# Side-chain substitutions in a minibinder against ribosomal protein eS6

A threonine on a strand of the target lay where both helices of the starting binder met its surface, with polar strand residues to one side and a loop to the other. The target was small ribosomal subunit protein eS6 from Thermococcus kodakarensis, and the binder was a 67-residue minibinder. All structures and outcomes here were computed, and none was checked by experiment.

Target sequence: MATFKLVISNPKNGVAKQVEISGPEADKLIGRRIGEEIPASELGLNLSEIFGEEIPADAKLKITGGTDKDGFPMRPDVHGPRRVKILLSRGPGFRPRERGERRKKTVHGNTISPNIVQVNMKIVF

Starting binder: ESERVRELKARLDFWQTRFNRAQIKLDDVWAGEPESEKGAKEIEILGYYHDIYFKKVKELERQLAEA

Predicted structure:
């Protein structure tokens, strides 16, 4: 069973709340991608109680990002539910290429996996 | 609970809040114009703080689990 910290932000006022879900509700996030929307009720969440304000019962949550257990962030431009090493390449104004010294960076793909520990979401009204 | 546990919880809340804020901003930059000069710089800066804050949170969680 998966366990996630959910950081849910209300884009209308910039307030963010953190909740934790686990078990069957959390498992519904496995395989979802950044940009996907899911009803808050599917995750067993009552947004009005969480935020202490009136939020429509039919509100959805849009997945905006996340972080895995080793601190690697999810990247929306990398597909898949796994860690991928990406070589840094030169950009404009970058010094000449080092002799094979480009650094690999580990990122997590845009798809939620059991290795994710935190999922960031925004309320969609 | 002991005073150490209360102190660790307060410190964890402090760094967790900063981590969450950095992650939300990073997500916003990706949703906007990440390839612009400003967006690319924000991604680099926010990624640096994201890593620092995550390590702070992870260490405090470890200490709380051992207390």
């Amino acid at each position: 069973m998966a366990t996630f910290k959910l950081v849910i932000s209300n884009p209308k006022n910039g307030v963010a709340k953190q909740v934790e879900i686990s078990g069957p509700e959390a498992d519904k996030l496995i395989g979802r991608r950044i940009g996907e929307e899911i009803p808050a009720s599917e995750l067993g969440l009552n947004l009005s109680e969480i935020f202490g304000e009136e939020i429509p019962a039919d509100a959805k949550l849009k997945i905006t990002g996340g972080t895995d257990k080793d601190g690697f962030p999810m990247r929306p431009d990398v597909h898949g539910p796994r860690r991928v090493k990406i070589l840094l390449s030169r950009g404009p104004g970058f010094r000449p290429r080092e002799r094979g010294e480009r650094r690999k960076k580990t990122v997590h793909g845009n798809t939620i996996s059991p290795n994710i520990v935190q999922v960031n979401m925004k309320i969609v009204f | 609970e002991s005073e150490r546990v209360r102190e660790l919880k307060a410190r964890l809340d402090f760094w967790q809040t900063r981590f969450n804020r950095a992650q939300i901003k990073l997500d916003d930059v990706w949703a906007g114009e990440p390839e612009s000069e400003k967006g690319a710089k924000e991604i680099e800066i926010l990624g640096y703080y994201h890593d620092i804050y995550f390590k702070k949170v992870k260490e405090l969680e470890r200490q709380l689990a051992e207390a």

Trial 1. A22V+W30F outperformed the starting design in silico and became the running best. Binder W30 had rested against target R75, P76 and D77, and the smaller phenylalanine retained R75 and P76. Position 22, also in the first helix, had no lasting target contact in either form. Since the substitutions came together, neither could take the credit.

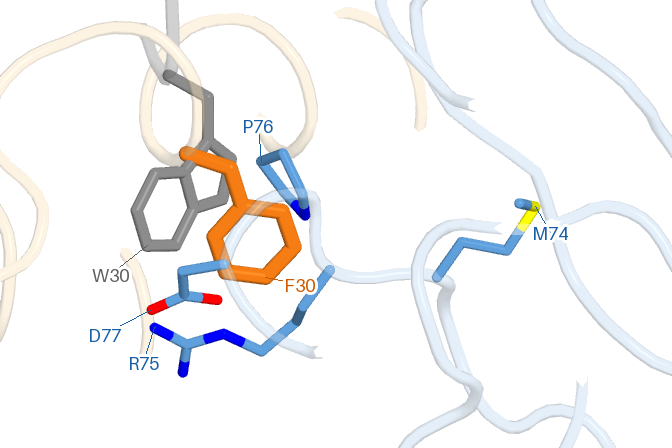
W30F beside target R75, P76 and D77, with the old side chain in gray, the new one in orange and target residues in blue. Each close-up shows one of several predicted models, with close polar atoms joined by dashes; the text counts only contacts that most of the models share.

Trial 2. H50F improved predicted binding and was carried forward. On the second helix, the histidine had hydrogen-bonded to target T67 and lain against T67 and P73. Phenylalanine gave up the bond, kept the packing and also reached target G71. This patch seemed to suit a nonpolar ring better than a polar one.

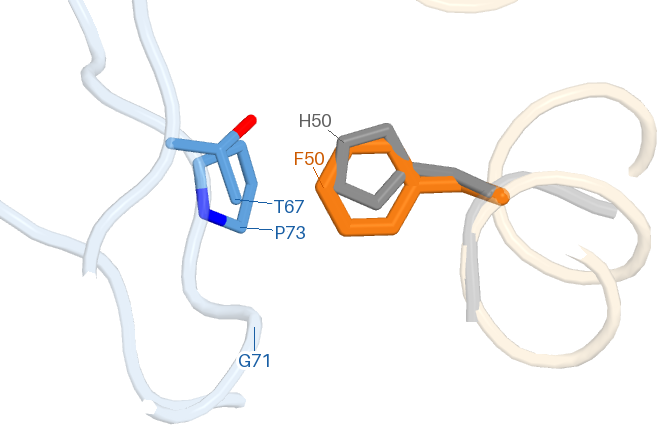
H50F with target T67, G71 and P73.

Trial 3. A40Q slightly underperformed the running best in silico and was dropped. This second-helix position exchanged a glancing contact with target F94 for equally faint ones with S89 and R90. Binder K41 came close to target R90, a pairing of positive charges that may have contributed to the small loss.

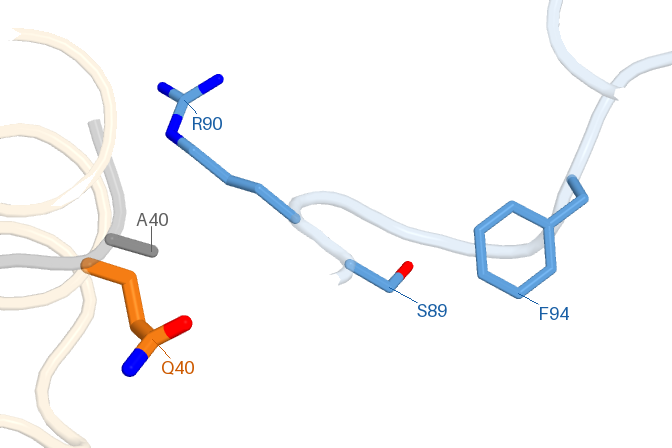
A40Q near target S89, R90 and F94.

Trial 4. A40Q+I52L left predicted binding about the same and was not kept. Here the glutamine hydrogen-bonded to the backbone of target S89 and lay against S89 and F94, while binder position 52 made no steady contact before or after. Salt bridges also appeared elsewhere, so the contacts did not explain the lack of gain.

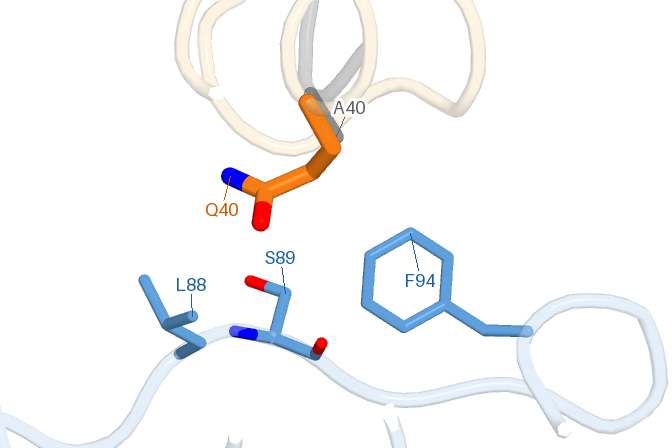
A40Q near target L88, S89 and F94.

Trial 5. Q23N+V29I was expected to be a slightly stronger binder and became the running best. In the first helix, the shorter amide at position 23 preserved the hydrogen bond to target T67 and added one to N120. Binder position 29 had no persistent contact either way. The new bond was a plausible cause, although neither substitution was tried alone.

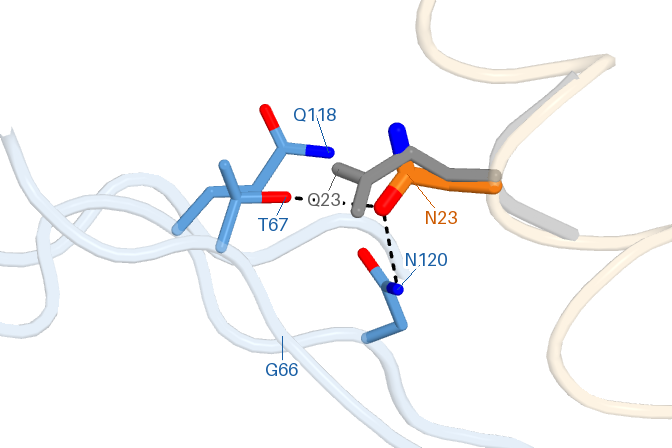
Q23N among target G66, T67, Q118 and N120.

Trial 6. D27L+E44P greatly reduced predicted binding and was rejected. Binder D27 had hydrogen-bonded to target T64 and N120, whereas leucine only leaned on N120. Binder E44 had formed a salt bridge with target R90, whereas proline merely grazed R95 and P96. The binder also shifted on the target. Lost polar bonds, a proline disturbing the second helix, or both could have been responsible.

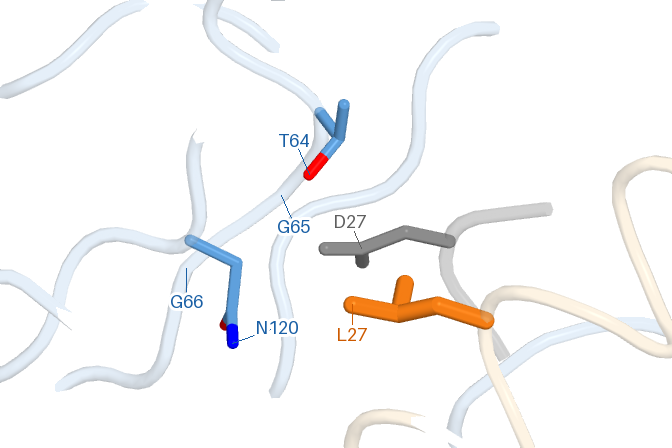
D27L against target T64, G65, G66 and N120.

Trial 7. D28E+F54N was expected to be a weaker binder and was set aside. Despite keeping its charge, binder position 28 lost its salt bridge to target K122. Binder F54 had covered target T67, D70 and G71, but the small, polar asparagine scarcely reached T67 and G71. Either loss could have mattered.

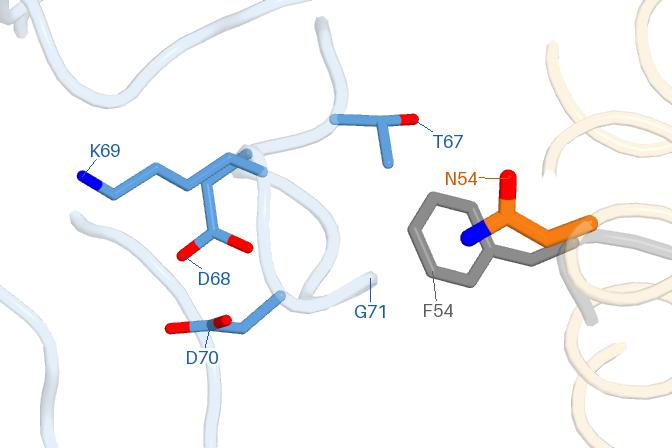
F54N beside the target stretch from T67 to G71.

Trial 8. V57E underperformed in silico and was discarded. The second-helix valine had only brushed target K5, and glutamate formed a salt bridge with it. However, binder Q16 lost its hydrogen bonds to target K5 and Q118 and its packing against Q18. The new charge pair may have cost more in neighboring contacts than it returned.

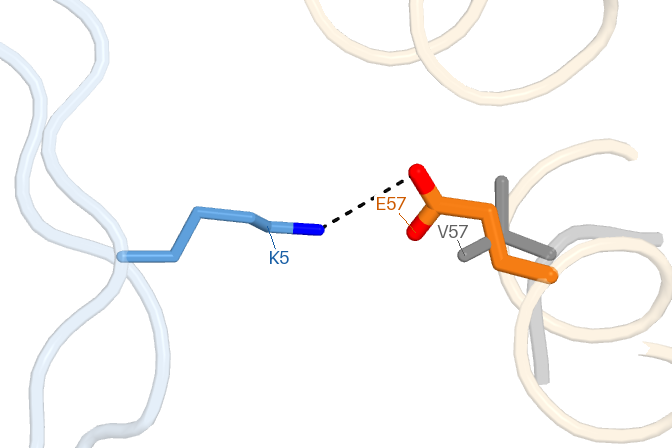
V57E next to target K5.

Trial 9. With N23S+F30W, predicted binding was slightly reduced, and the running best stood. Serine still hydrogen-bonded to target N120 but no longer packed against it or bonded to T67. Tryptophan lay on target R75 and P76, as phenylalanine had. Serine may have been too small for its place, though this pair alone could not establish that.

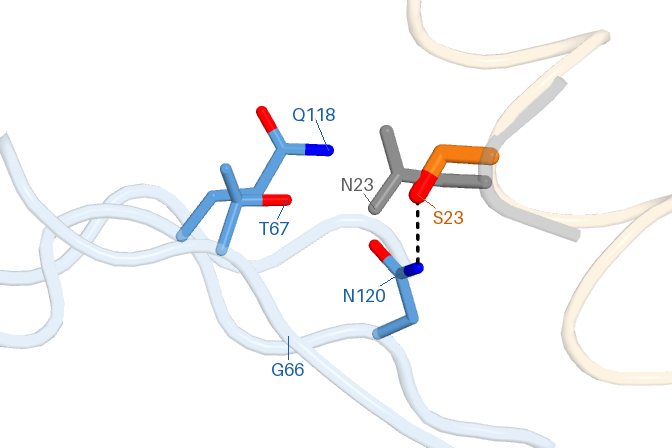
N23S among target G66, T67, Q118 and N120.

Trial 10. E44Q made essentially no difference to predicted binding and was not adopted. The salt bridge and packing with target R90 gave way to a hydrogen bond with target R103. The charge at binder position 44 therefore appeared dispensable, suggesting that its removal was not the main problem in trial 6.

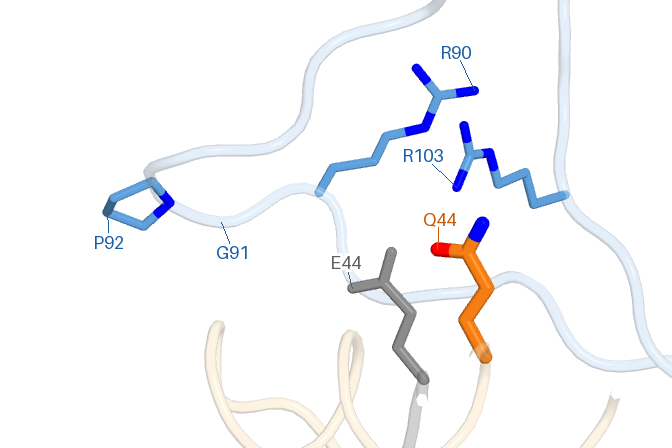
E44Q with target R90, P92 and R103.

Trial 11. V57Y reduced predicted binding and was dropped. Tyrosine made no more than valine's marginal contact with target K5, and binder Q16 again lost its links to target K5, Q18 and Q118. With an acidic and an aromatic replacement causing the same disruption, the likelier problem was a larger side chain crowding that network.

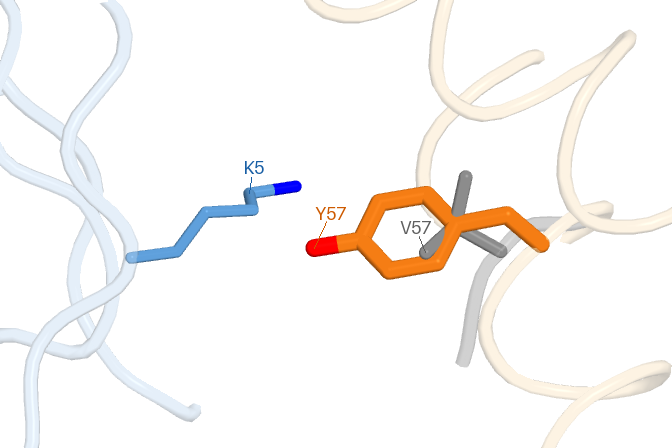
V57Y next to target K5.

Trial 12. F30W performed about as well as the running best in silico, and phenylalanine stayed. Both rings rested on target R75 and P76, which seemed to accept either. This pointed to N23S as the source of the small loss in trial 9, and cautioned against crediting W30F alone in trial 1.

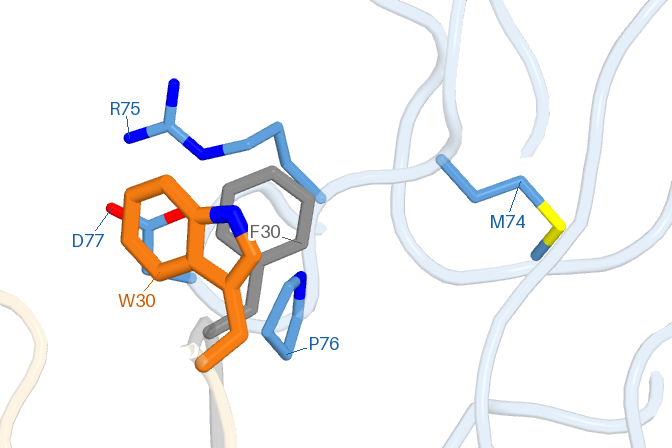
F30W beside target M74, R75, P76 and D77.

Trial 13. D27Q+I43M was expected to be a far weaker binder and was rejected. Glutamine lost the aspartate's hydrogen bonds to target T64 and N120, instead touching G65 and bonding to the M74 backbone. Binder N23 also lost its hold on target N120. Methionine reached target G91, where isoleucine had made no steady contact. Disruption around target N120 seemed the likelier cause, though I43M could not be excluded.

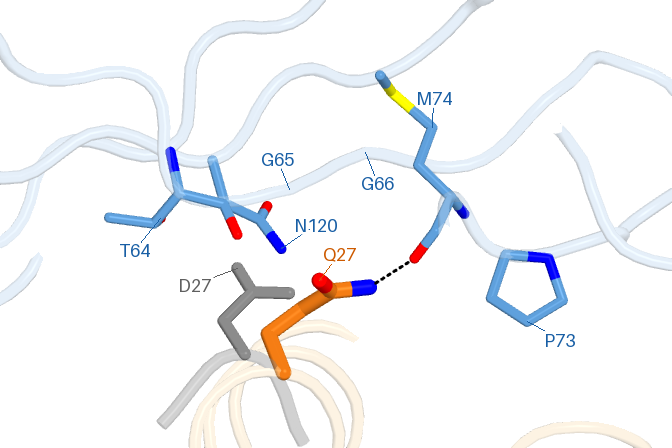
D27Q with target T64, G65, M74 and N120.

Trial 14. D27S+D28Y underperformed by a wide margin in silico and was not kept. Serine retained a hydrogen bond to target N120 but lost T64. Tyrosine forfeited the salt bridge to target K122 and only skimmed S9. Removing both neighboring carboxylates probably weakened the first helix's polar attachment, although their shares could not be separated.

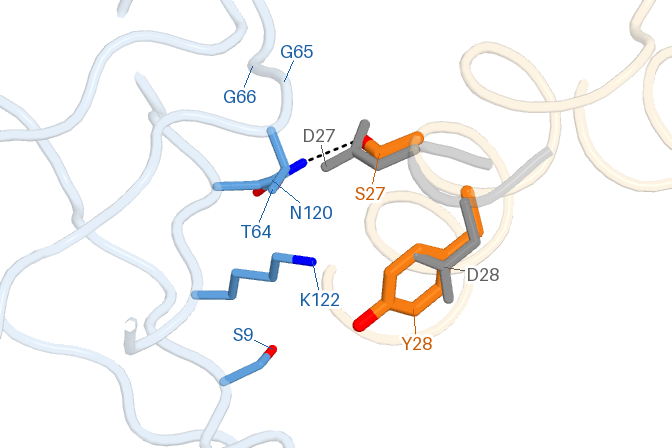
D27S+D28Y with target S9, T64, N120 and K122.

Trial 15. Predicted binding was roughly unchanged by N23M+F30W, which was not carried forward. Methionine replaced the hydrogen bonds to target T67 and N120 with packing against G66, while tryptophan touched target P73 as well as R75 and P76. The added packing may have offset the lost bonds, so an amide at binder position 23 did not appear essential.

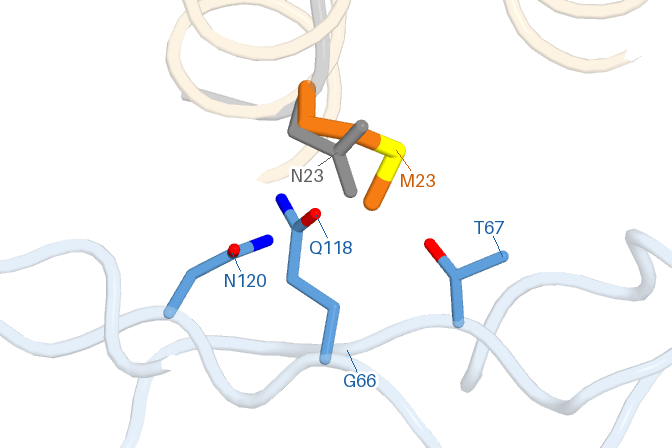
N23M among target G66, T67, Q118 and N120.

Trial 16. D27Y reduced predicted binding and was discarded. The ring spread over target T64, G65, G66 and N120, and the tyrosine bonded to the backbone of G66 and M74. Yet the aspartate's hydrogen bonds to target T64 and N120 disappeared, as did the bond from binder N23 to target N120. This lone substitution suggested that broader contact could not replace a short, well-placed carboxylate.

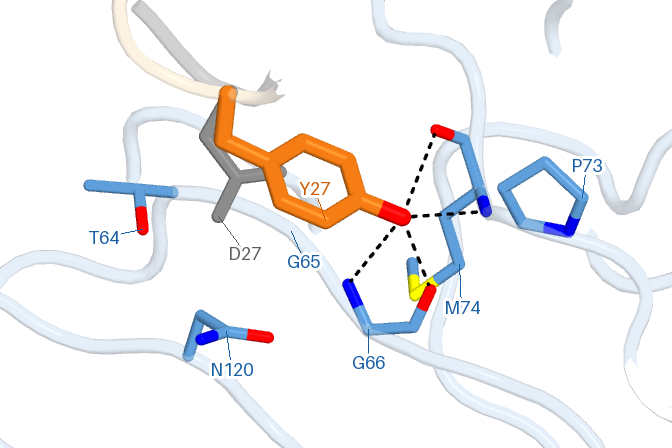
D27Y with target T64, G65, G66, M74 and N120.

The best design overall came from trial 5 and carried A22V+Q23N+V29I+W30F+H50F. It was expected to be a far stronger binder than the starting design, and its interface was predicted with confidence.

Final binder: ESERVRELKARLDFWQTRFNRVNIKLDDIFAGEPESEKGAKEIEILGYYFDIYFKKVKELERQLAEA

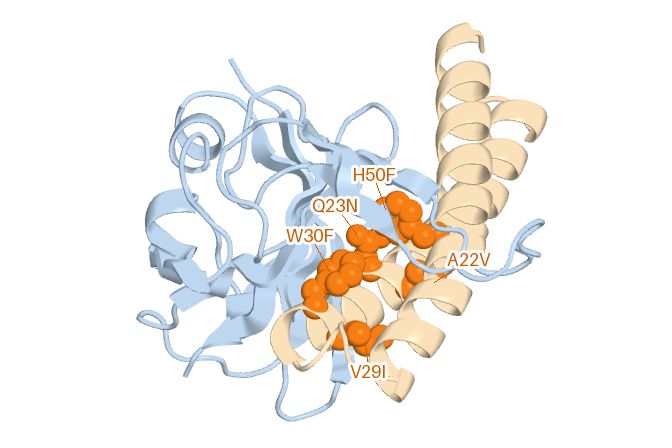
The final complex, with the target in pale blue, the binder in pale orange and side chains that differ from the start as orange spheres.

On the binder's first helix, the predictions favored polar side chains matched to the target's strands. The clearest preference was for aspartate at 27, bonding to target T64 and N120, as every design that replaced it fared worse. Beside it, binder D28 paired with target K122, and binder N23 bridged target T67 and N120, although methionine was tolerated there. The amides of binder Q16 and N20 engaged target Q18 and Q118.

Around this polar center, the predictions favored aromatic rings: binder F19, F50 and F54 about target T67, and phenylalanine or tryptophan at binder position 30 against target R75 and P76. Of these, only F50 showed a benefit in isolation. Binder D51 and E61 paired with target K105 and K5 but were never varied. The predictions argued against larger side chains at binder position 57 and, less directly, against proline at 44, serine at 23, or replacing D28 and F54. New contacts from binder positions 40 and 44 brought no predicted gain, and those gained at the expense of the hydrogen bonds of binder Q16 or D27 came with reduced predicted binding.